# Reading mutations in a minibinder against cytochrome C

The target is cytochrome C from Bradyrhizobium.

Target sequence: MRRTITLTGTLLLGAGVALAQNPQEQVDKTQLAMKSNLTSAIALSDIAKDKKPYDQAAVDKALAELDDVAKRFPSLFPESIKGLKPTKGEYYASPKVWTERADFEAHSATFVKAVDQAKAKIKDANSLKAEFPELNKVCVGCHEKFRVKG

Starting binder: SDDDEDDRWLIEDMIDEMKQMLEELAEDGADSSLVSALSSRLNDAEDADDEDAYRALYAELQALIESRR

Every structure and effect described here comes from a computer model's predictions, not from measurement.

## 1. L10Y+R55Q

The starting binder is our baseline. Its Leu10, in helix 1, rests against target Ala41 and Ile42; its Arg55, in helix 3, bonds with target Ser45 and Asp46. Does L10Y+R55Q leave affinity intact?

Prediction: No, affinity drops sharply.

Tyr10 hydrogen-bonds to target Ser45 and Lys49 instead, while Gln55 reduces the Asp46 salt bridge to a hydrogen bond. Binder Asp6 and Asp7 also lose bonds. Lost hydrophobic packing and lost charge pairing could both contribute.

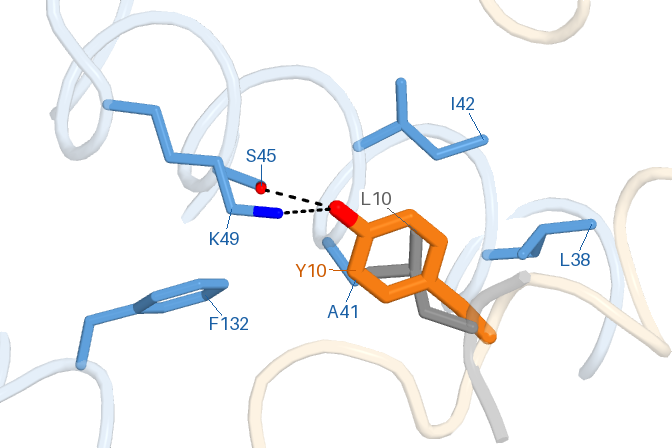
L10Y near target Ala41, Ile42, Ser45 and Lys49, with the old side chain gray, the new one orange and target residues blue. Here and below, any dashes link polar atoms that lie close in one sampled model; some don't hold up in repeat predictions, and the text doesn't count them.

## 2. W9H+L10Y+E51V

Binder Trp9 lies against target Ala41, Cys139, Val140 and His143 and hydrogen-bonds to Asn136. Beside it, Leu10 covers target Ala41 and Ile42; in helix 3, Glu51 pairs with target Lys49. Is the effect of W9H+L10Y+E51V on affinity positive, negative, or null?

Prediction: Strongly negative.

His9 reaches only target Val140 and His143, and Val51 loses the salt bridge. Tyr10 keeps leucine's partners this time, so the smaller ring at position 9 may share the blame.

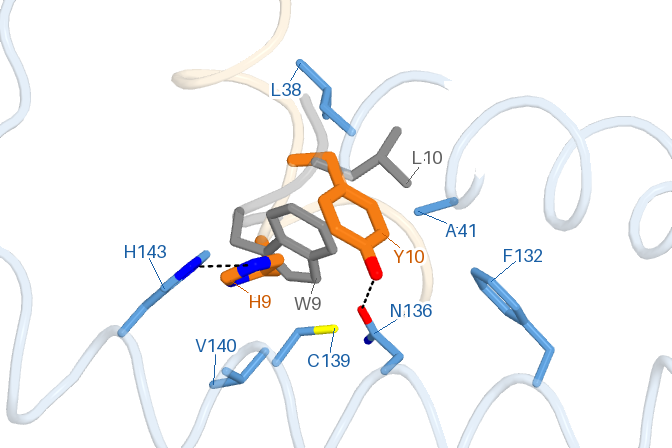
L10Y and W9H near target Ala41, Asn136, Cys139, Val140 and His143.

## 3. D6H+D13L+Q20A

Along binder helix 1, Asp6's backbone bonds to target Asn136, Asp13 pairs with target Arg147, and Gln20 hydrogen-bonds to target Lys35 while touching Lys88 and Gly89. Is D6H+D13L+Q20A a stronger binder, a weaker binder, or no change?

Prediction: A much weaker binder.

All three polar links disappear. His6 touches target Asn136 and Lys137, Leu13 meets Leu38 and Tyr91, and Ala20 keeps only Lys88. Nonpolar contact apparently cannot replace those bonds.

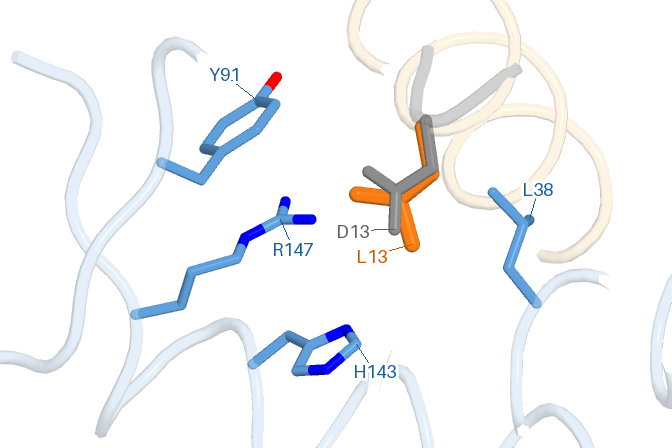
D13L among target Leu38, Tyr91, His143 and Arg147.

## 4. D6T+E27K

Binder Asp6 holds target Asn136 through its backbone, and binder Glu27 forms a salt bridge with target Lys88. Should D6T+E27K bind worse than the baseline?

Prediction: No, about the same.

Thr6 preserves the backbone bond and touches target Lys137. Lys27 loses steady contact even as the result holds, suggesting that this salt bridge is dispensable.

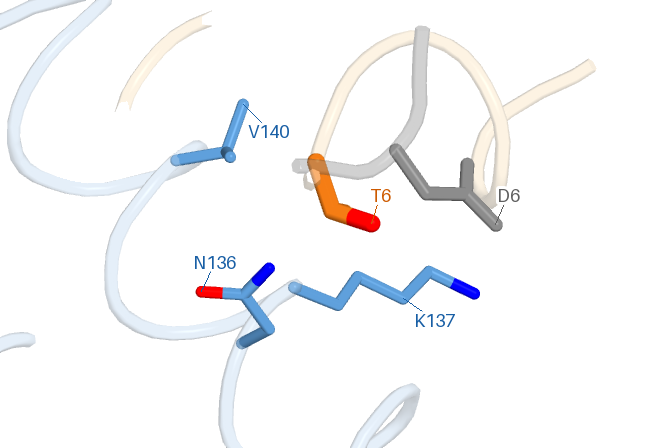
D6T beside target Asn136, Lys137 and Val140.

## 5. L10N+E12R+E27Q

Binder Leu10 covers target Ala41 and Ile42, binder Glu12 grazes target Tyr91, and binder Glu27 pairs with target Lys88. Does L10N+E12R+E27Q bind more tightly or more loosely than the baseline?

Prediction: Far more loosely.

Asn10 only brushes target Leu38 and Ser45, Arg12 stays marginal, and Gln27 hydrogen-bonds to Lys88. Since the previous mutant tolerated losing that salt bridge, the likeliest cause is a small polar residue leaving the hydrophobic patch uncovered.

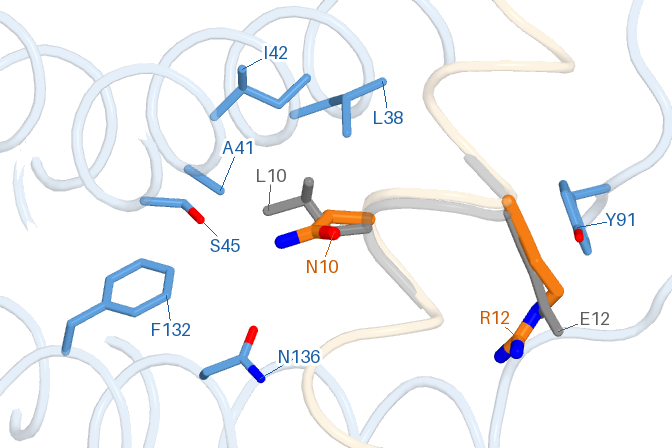
L10N and E12R with target Ala41, Ile42, Ser45 and Tyr91.

## 6. D13S+Q62R

Binder Asp13 touches target Leu38 and pairs with Arg147, while binder Gln62, in helix 3, skims target Thr39. Is D13S+Q62R worse at binding than the baseline?

Prediction: No, it's better, and it becomes the baseline.

Ser13 keeps the Leu38 contact and hydrogen-bonds to Arg147; Arg62 remains peripheral. A small hydroxyl may satisfy the arginine without placing a charge beside the leucine, though neither mutation is tested alone.

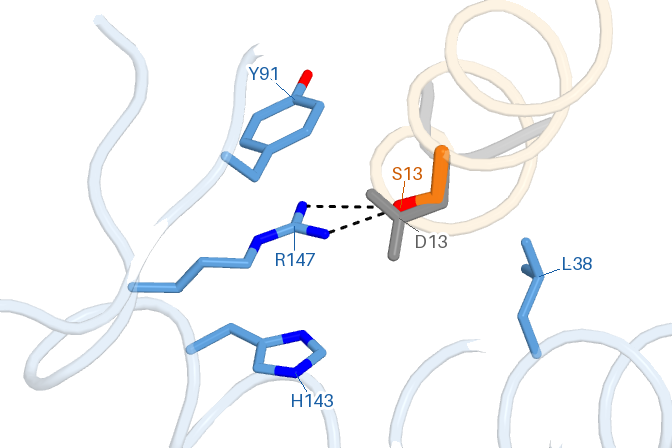
D13S among target Leu38, Tyr91, His143 and Arg147.

## 7. D7E+E12D+Y58W

In the new baseline, Asp7 only skirts target Ser45, Lys49 and Asn136, and Glu12 grazes target Tyr91. Binder Tyr58, in helix 3, hydrogen-bonds to target Thr39 and leans on Ile42. Does D7E+E12D+Y58W leave affinity unchanged?

Prediction: No, affinity actually increases, and all three mutations join the baseline.

Trp58 spreads across target Leu38, Thr39 and Ile42. The longer Glu7 bonds to target Ser45 and touches Phe132, while Asp12 stays marginal. Binder Asp4 replaces Glu51 as a partner of target Lys49. Broader hydrophobic coverage plausibly helps, but the credit cannot be divided.

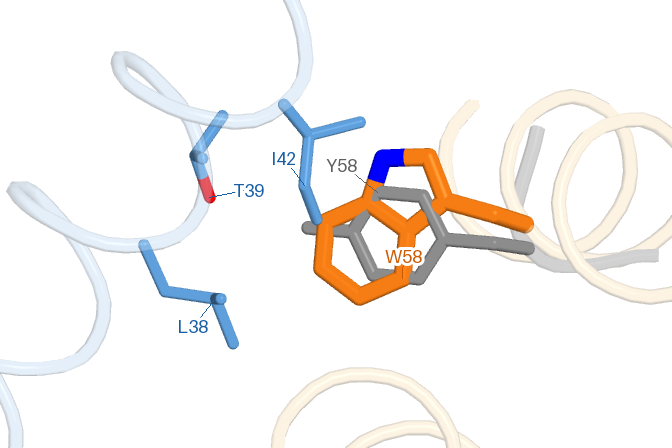
Y58W beside target Leu38, Thr39 and Ile42.

## 8. D12Y+M14V

Binder Asp12 hardly meets target Tyr91, whereas binder Met14 sits against target Ile42. Is the effect of D12Y+M14V on affinity positive, negative, or null?

Prediction: Negative.

Tyr12 remains marginal, and Val14 touches both target Leu38 and Ile42, so the contacts do not explain the decline. Valine's poorer fit to a helix is one possibility.

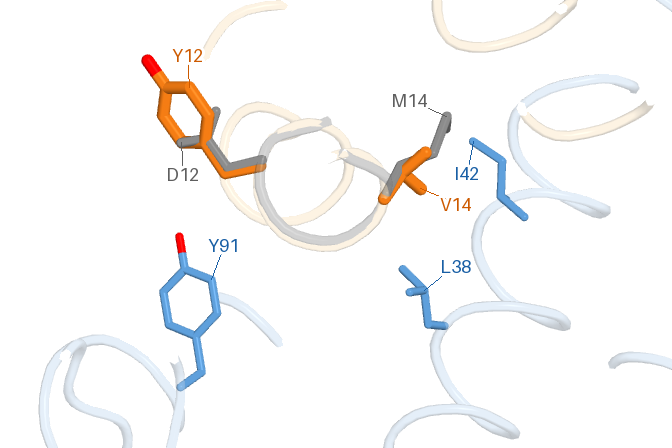
M14V and D12Y with target Leu38, Ile42 and Tyr91.

## 9. D16L+R55S+R62H

Binder Asp16 lies along the target's Gly89 to Tyr91 stretch, bonding to Glu90's backbone despite their like charges. Binder Arg55 bonds with target Ser45 and Asp46, and binder Arg62 skims target Thr39. Is D16L+R55S+R62H stronger, weaker, or no change?

Prediction: A weaker binder.

Leu16 removes the repulsion but also the backbone bond. Ser55 keeps just a hydrogen bond to Asp46, and His62 stays peripheral. The lost polar links probably outweigh any relief.

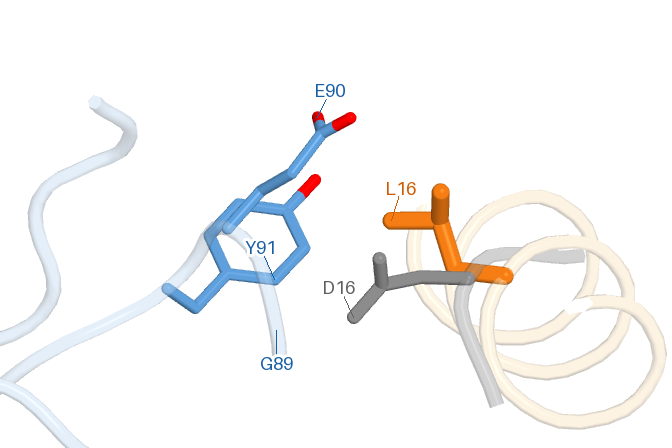
D16L beside target Gly89, Glu90 and Tyr91.

## 10. L10Y+W58M

Binder Leu10 and Trp58 both press on target Ile42, with the leucine also reaching Ala41 and the tryptophan Leu38 and Thr39. Should L10Y+W58M bind worse than the baseline?

Prediction: Yes, much worse.

Tyr10 turns toward target Ser45 and Lys49, Met58 scarcely reaches Ile42, and binder Glu7 loses its Ser45 and Phe132 contacts. Uncovering the hydrophobic patch from both helices likely explains the size of the loss.

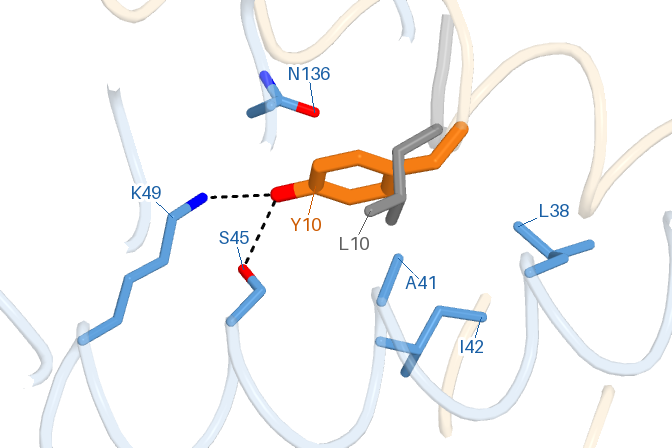
L10Y near target Ala41, Ile42, Ser45 and Lys49.

## 11. E17H+M18I

Binder Glu17 rests on target Lys35 and Leu38, forming a salt bridge with the lysine; neighboring Met18 has no lasting target contact. Does E17H+M18I bind more tightly or more loosely?

Prediction: Neither; it binds about as well.

His17 keeps both packing partners without the salt bridge, and Ile18 stays out of contact. Filling the space at position 17 may matter more than charge.

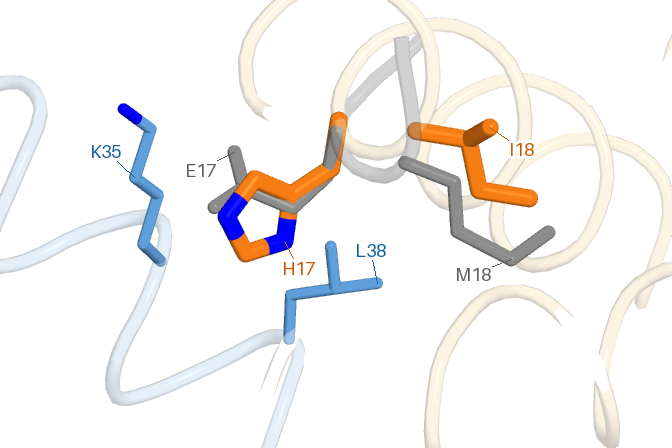
E17H and M18I with target Lys35 and Leu38.

## 12. E24D+D44R

Neither binder Glu24, in helix 1, nor Asp44, in helix 2, steadily touches the target. Is E24D+D44R worse at binding than the baseline?

Prediction: No, they're comparable.

Asp24 gains a salt bridge with target Lys88, and Arg44 remains uninvolved. Charge pairs at an interface's edge compete with water, which may explain the lack of benefit.

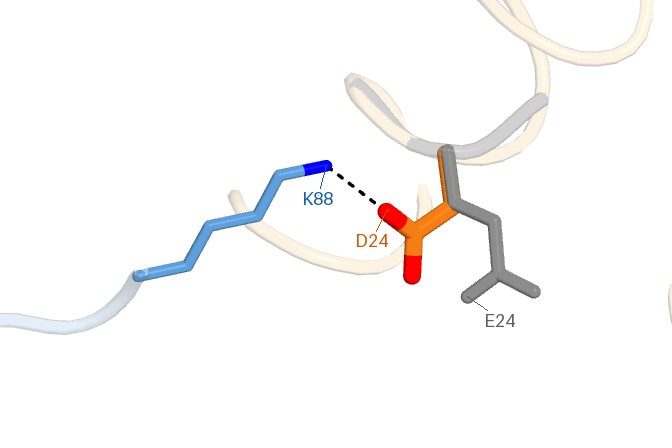
E24D beside target Lys88.

## 13. D3I+K19R

Binder Asp3 and Lys19, both in helix 1, make no consistent target contact. Does D3I+K19R leave affinity intact?

Prediction: Yes, affinity is intact.

Neither replacement engages the target, which probably explains the tolerance. Binder Glu7 picks up target Lys49 and binder Trp9 picks up Val140, without evident benefit.

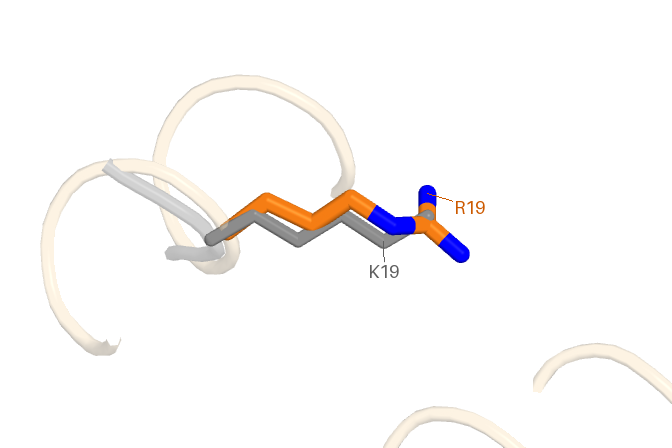
K19R, with no target residue close enough to draw.

## 14. K19R+E24D+S67A

Binder Lys19 and Glu24 lack steady target partners, as does Ser67 near the end of helix 3. Is the effect of K19R+E24D+S67A on affinity positive, negative, or null?

Prediction: Null.

Arg19 and Ala67 stay out of contact. Asp24 again pairs with target Lys88, strengthening the inference that this bridge adds little.

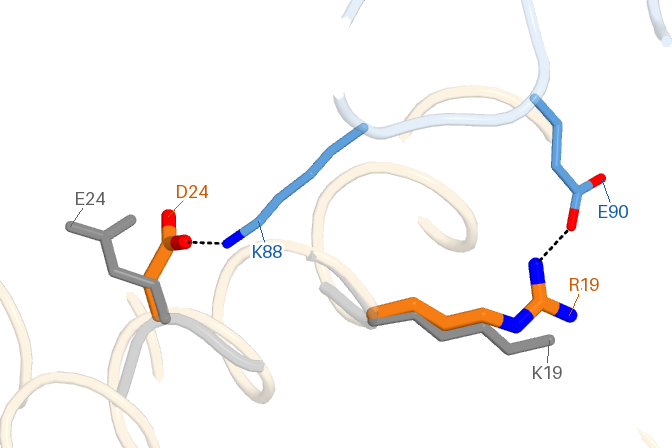
E24D and K19R with target Lys88 and Glu90.

## 15. L10K+M14F

Binder Leu10 and Met14, one helical turn apart, share target Ile42, and the leucine also touches Ala41. Is L10K+M14F stronger, weaker, or no change?

Prediction: A far weaker binder.

The binder shifts on the target. Phe14 retains Ile42, but Lys10 leaves the patch, and its backbone bonds to target Asn136. Binder Trp9 now reaches target Ala48 and Lys49. Burying a charge is costly, which, perhaps with phenylalanine's bulk, could drive the rearrangement.

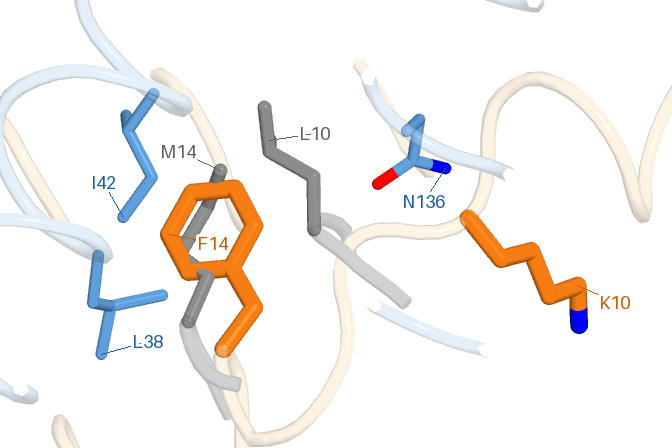
L10K and M14F near target Leu38, Ile42 and Asn136, with the old binder laid onto the new pose.

## 16. D6K+E7L+E60D

Binder Asp6's backbone bonds to target Asn136, and binder Glu7 bonds to target Ser45 and touches Phe132. Glu60, in binder helix 3, has no steady partner. Should D6K+E7L+E60D bind worse than the baseline?

Prediction: No, about the same.

Lys6 keeps the backbone bond, Leu7 keeps Phe132, and Asp60 stays uninvolved. Position 7's bond to Ser45 seems expendable, although a restored bridge between binder Glu51 and target Lys49 could compensate.

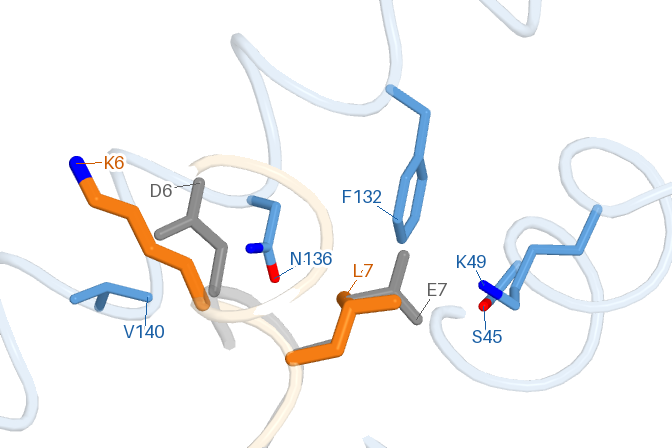
E7L and D6K near target Ser45, Phe132 and Asn136.

## 17. D6A+Q20Y+E51N

Binder Asp6 makes the backbone bond to target Asn136, Gln20 bonds to target Lys35 and touches Lys88 and Gly89, and Glu51 brushes target Lys49. Does D6A+Q20Y+E51N bind more tightly or more loosely?

Prediction: More loosely.

Ala6 preserves the backbone bond and Asn51 gives up only a faint contact. Tyr20 retains just Lys88, and binder Asp16 loses target Gly89. Position 20 is the likeliest cause, since alanine there lost the same partners in another weakened mutant.

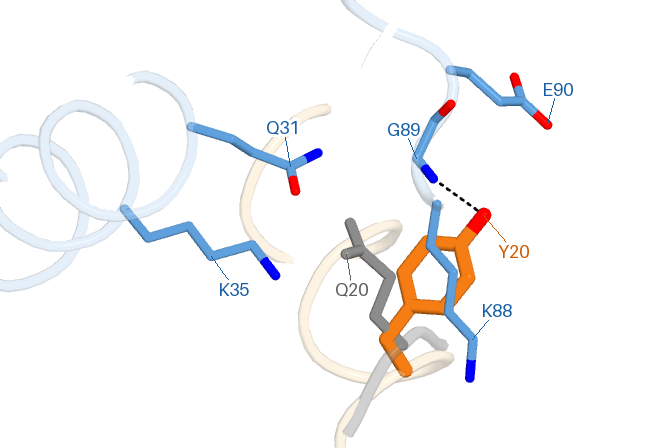
Q20Y near target Lys35, Lys88 and Gly89.

## 18. E23D+E24D+E51D

Binder Glu23 grazes target Lys88, Glu24 has no steady partner, and Glu51 brushes target Lys49. Is E23D+E24D+E51D worse at binding than the baseline?

Prediction: No, they're comparable.

Asp24 pairs with target Lys88, while Asp23 and Asp51 only skim Lys88 and Lys51, respectively. Shortening these peripheral acids preserves their charge and apparently matters little.

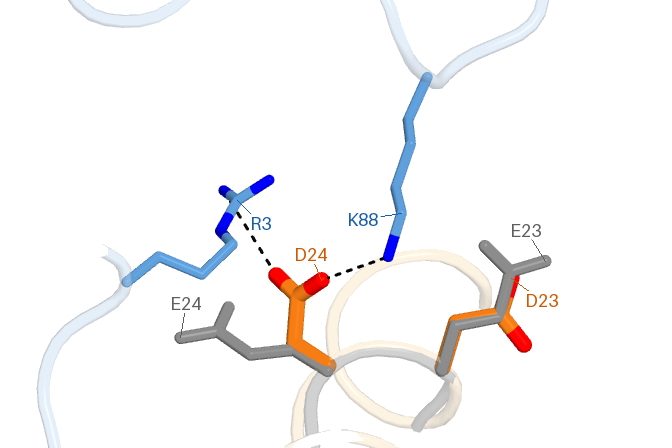
E24D and E23D with target Arg3 and Lys88.

## What this target wants

The best design is the mutant from section 7, carrying D7E+E12D+D13S+Y58W+Q62R. It is predicted to bind better than the start, with a confidently modelled interface.

Final binder: SDDDEDERWLIDSMIDEMKQMLEELAEDGADSSLVSALSSRLNDAEDADDEDAYRALWAELRALIESRR

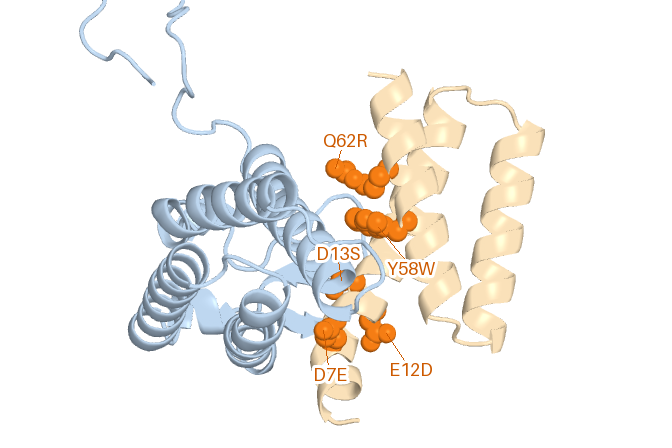
The final complex, with the target pale blue, the binder pale orange and side chains that differ from the start as orange spheres.

The predictions favor hydrophobic cover for target Leu38, Ala41 and Ile42, supplied by binder Leu10, Met14 and a broad ring such as Trp58, with Trp9 reaching target Cys139 and His143. Every mutant replacing Leu10 with tyrosine, asparagine or lysine fares far worse, although each carries other mutations too.

Around that core, they favor particular polar partners on the binder: a small hydroxyl at 13 for target Arg147, aspartate at 16 for Glu90's backbone, glutamine at 20 for Lys35, and arginine at 55 for Ser45 and Asp46. Binder positions 6, 7 and 17 look more forgiving when their backbone bond or packing survives, and salt bridges to target Lys88 appear to offer little.

The predictions argue against shrinking Trp9 or Trp58, putting polar or charged groups at position 10, and trading the surrounding hydrogen bonds for nonpolar contact.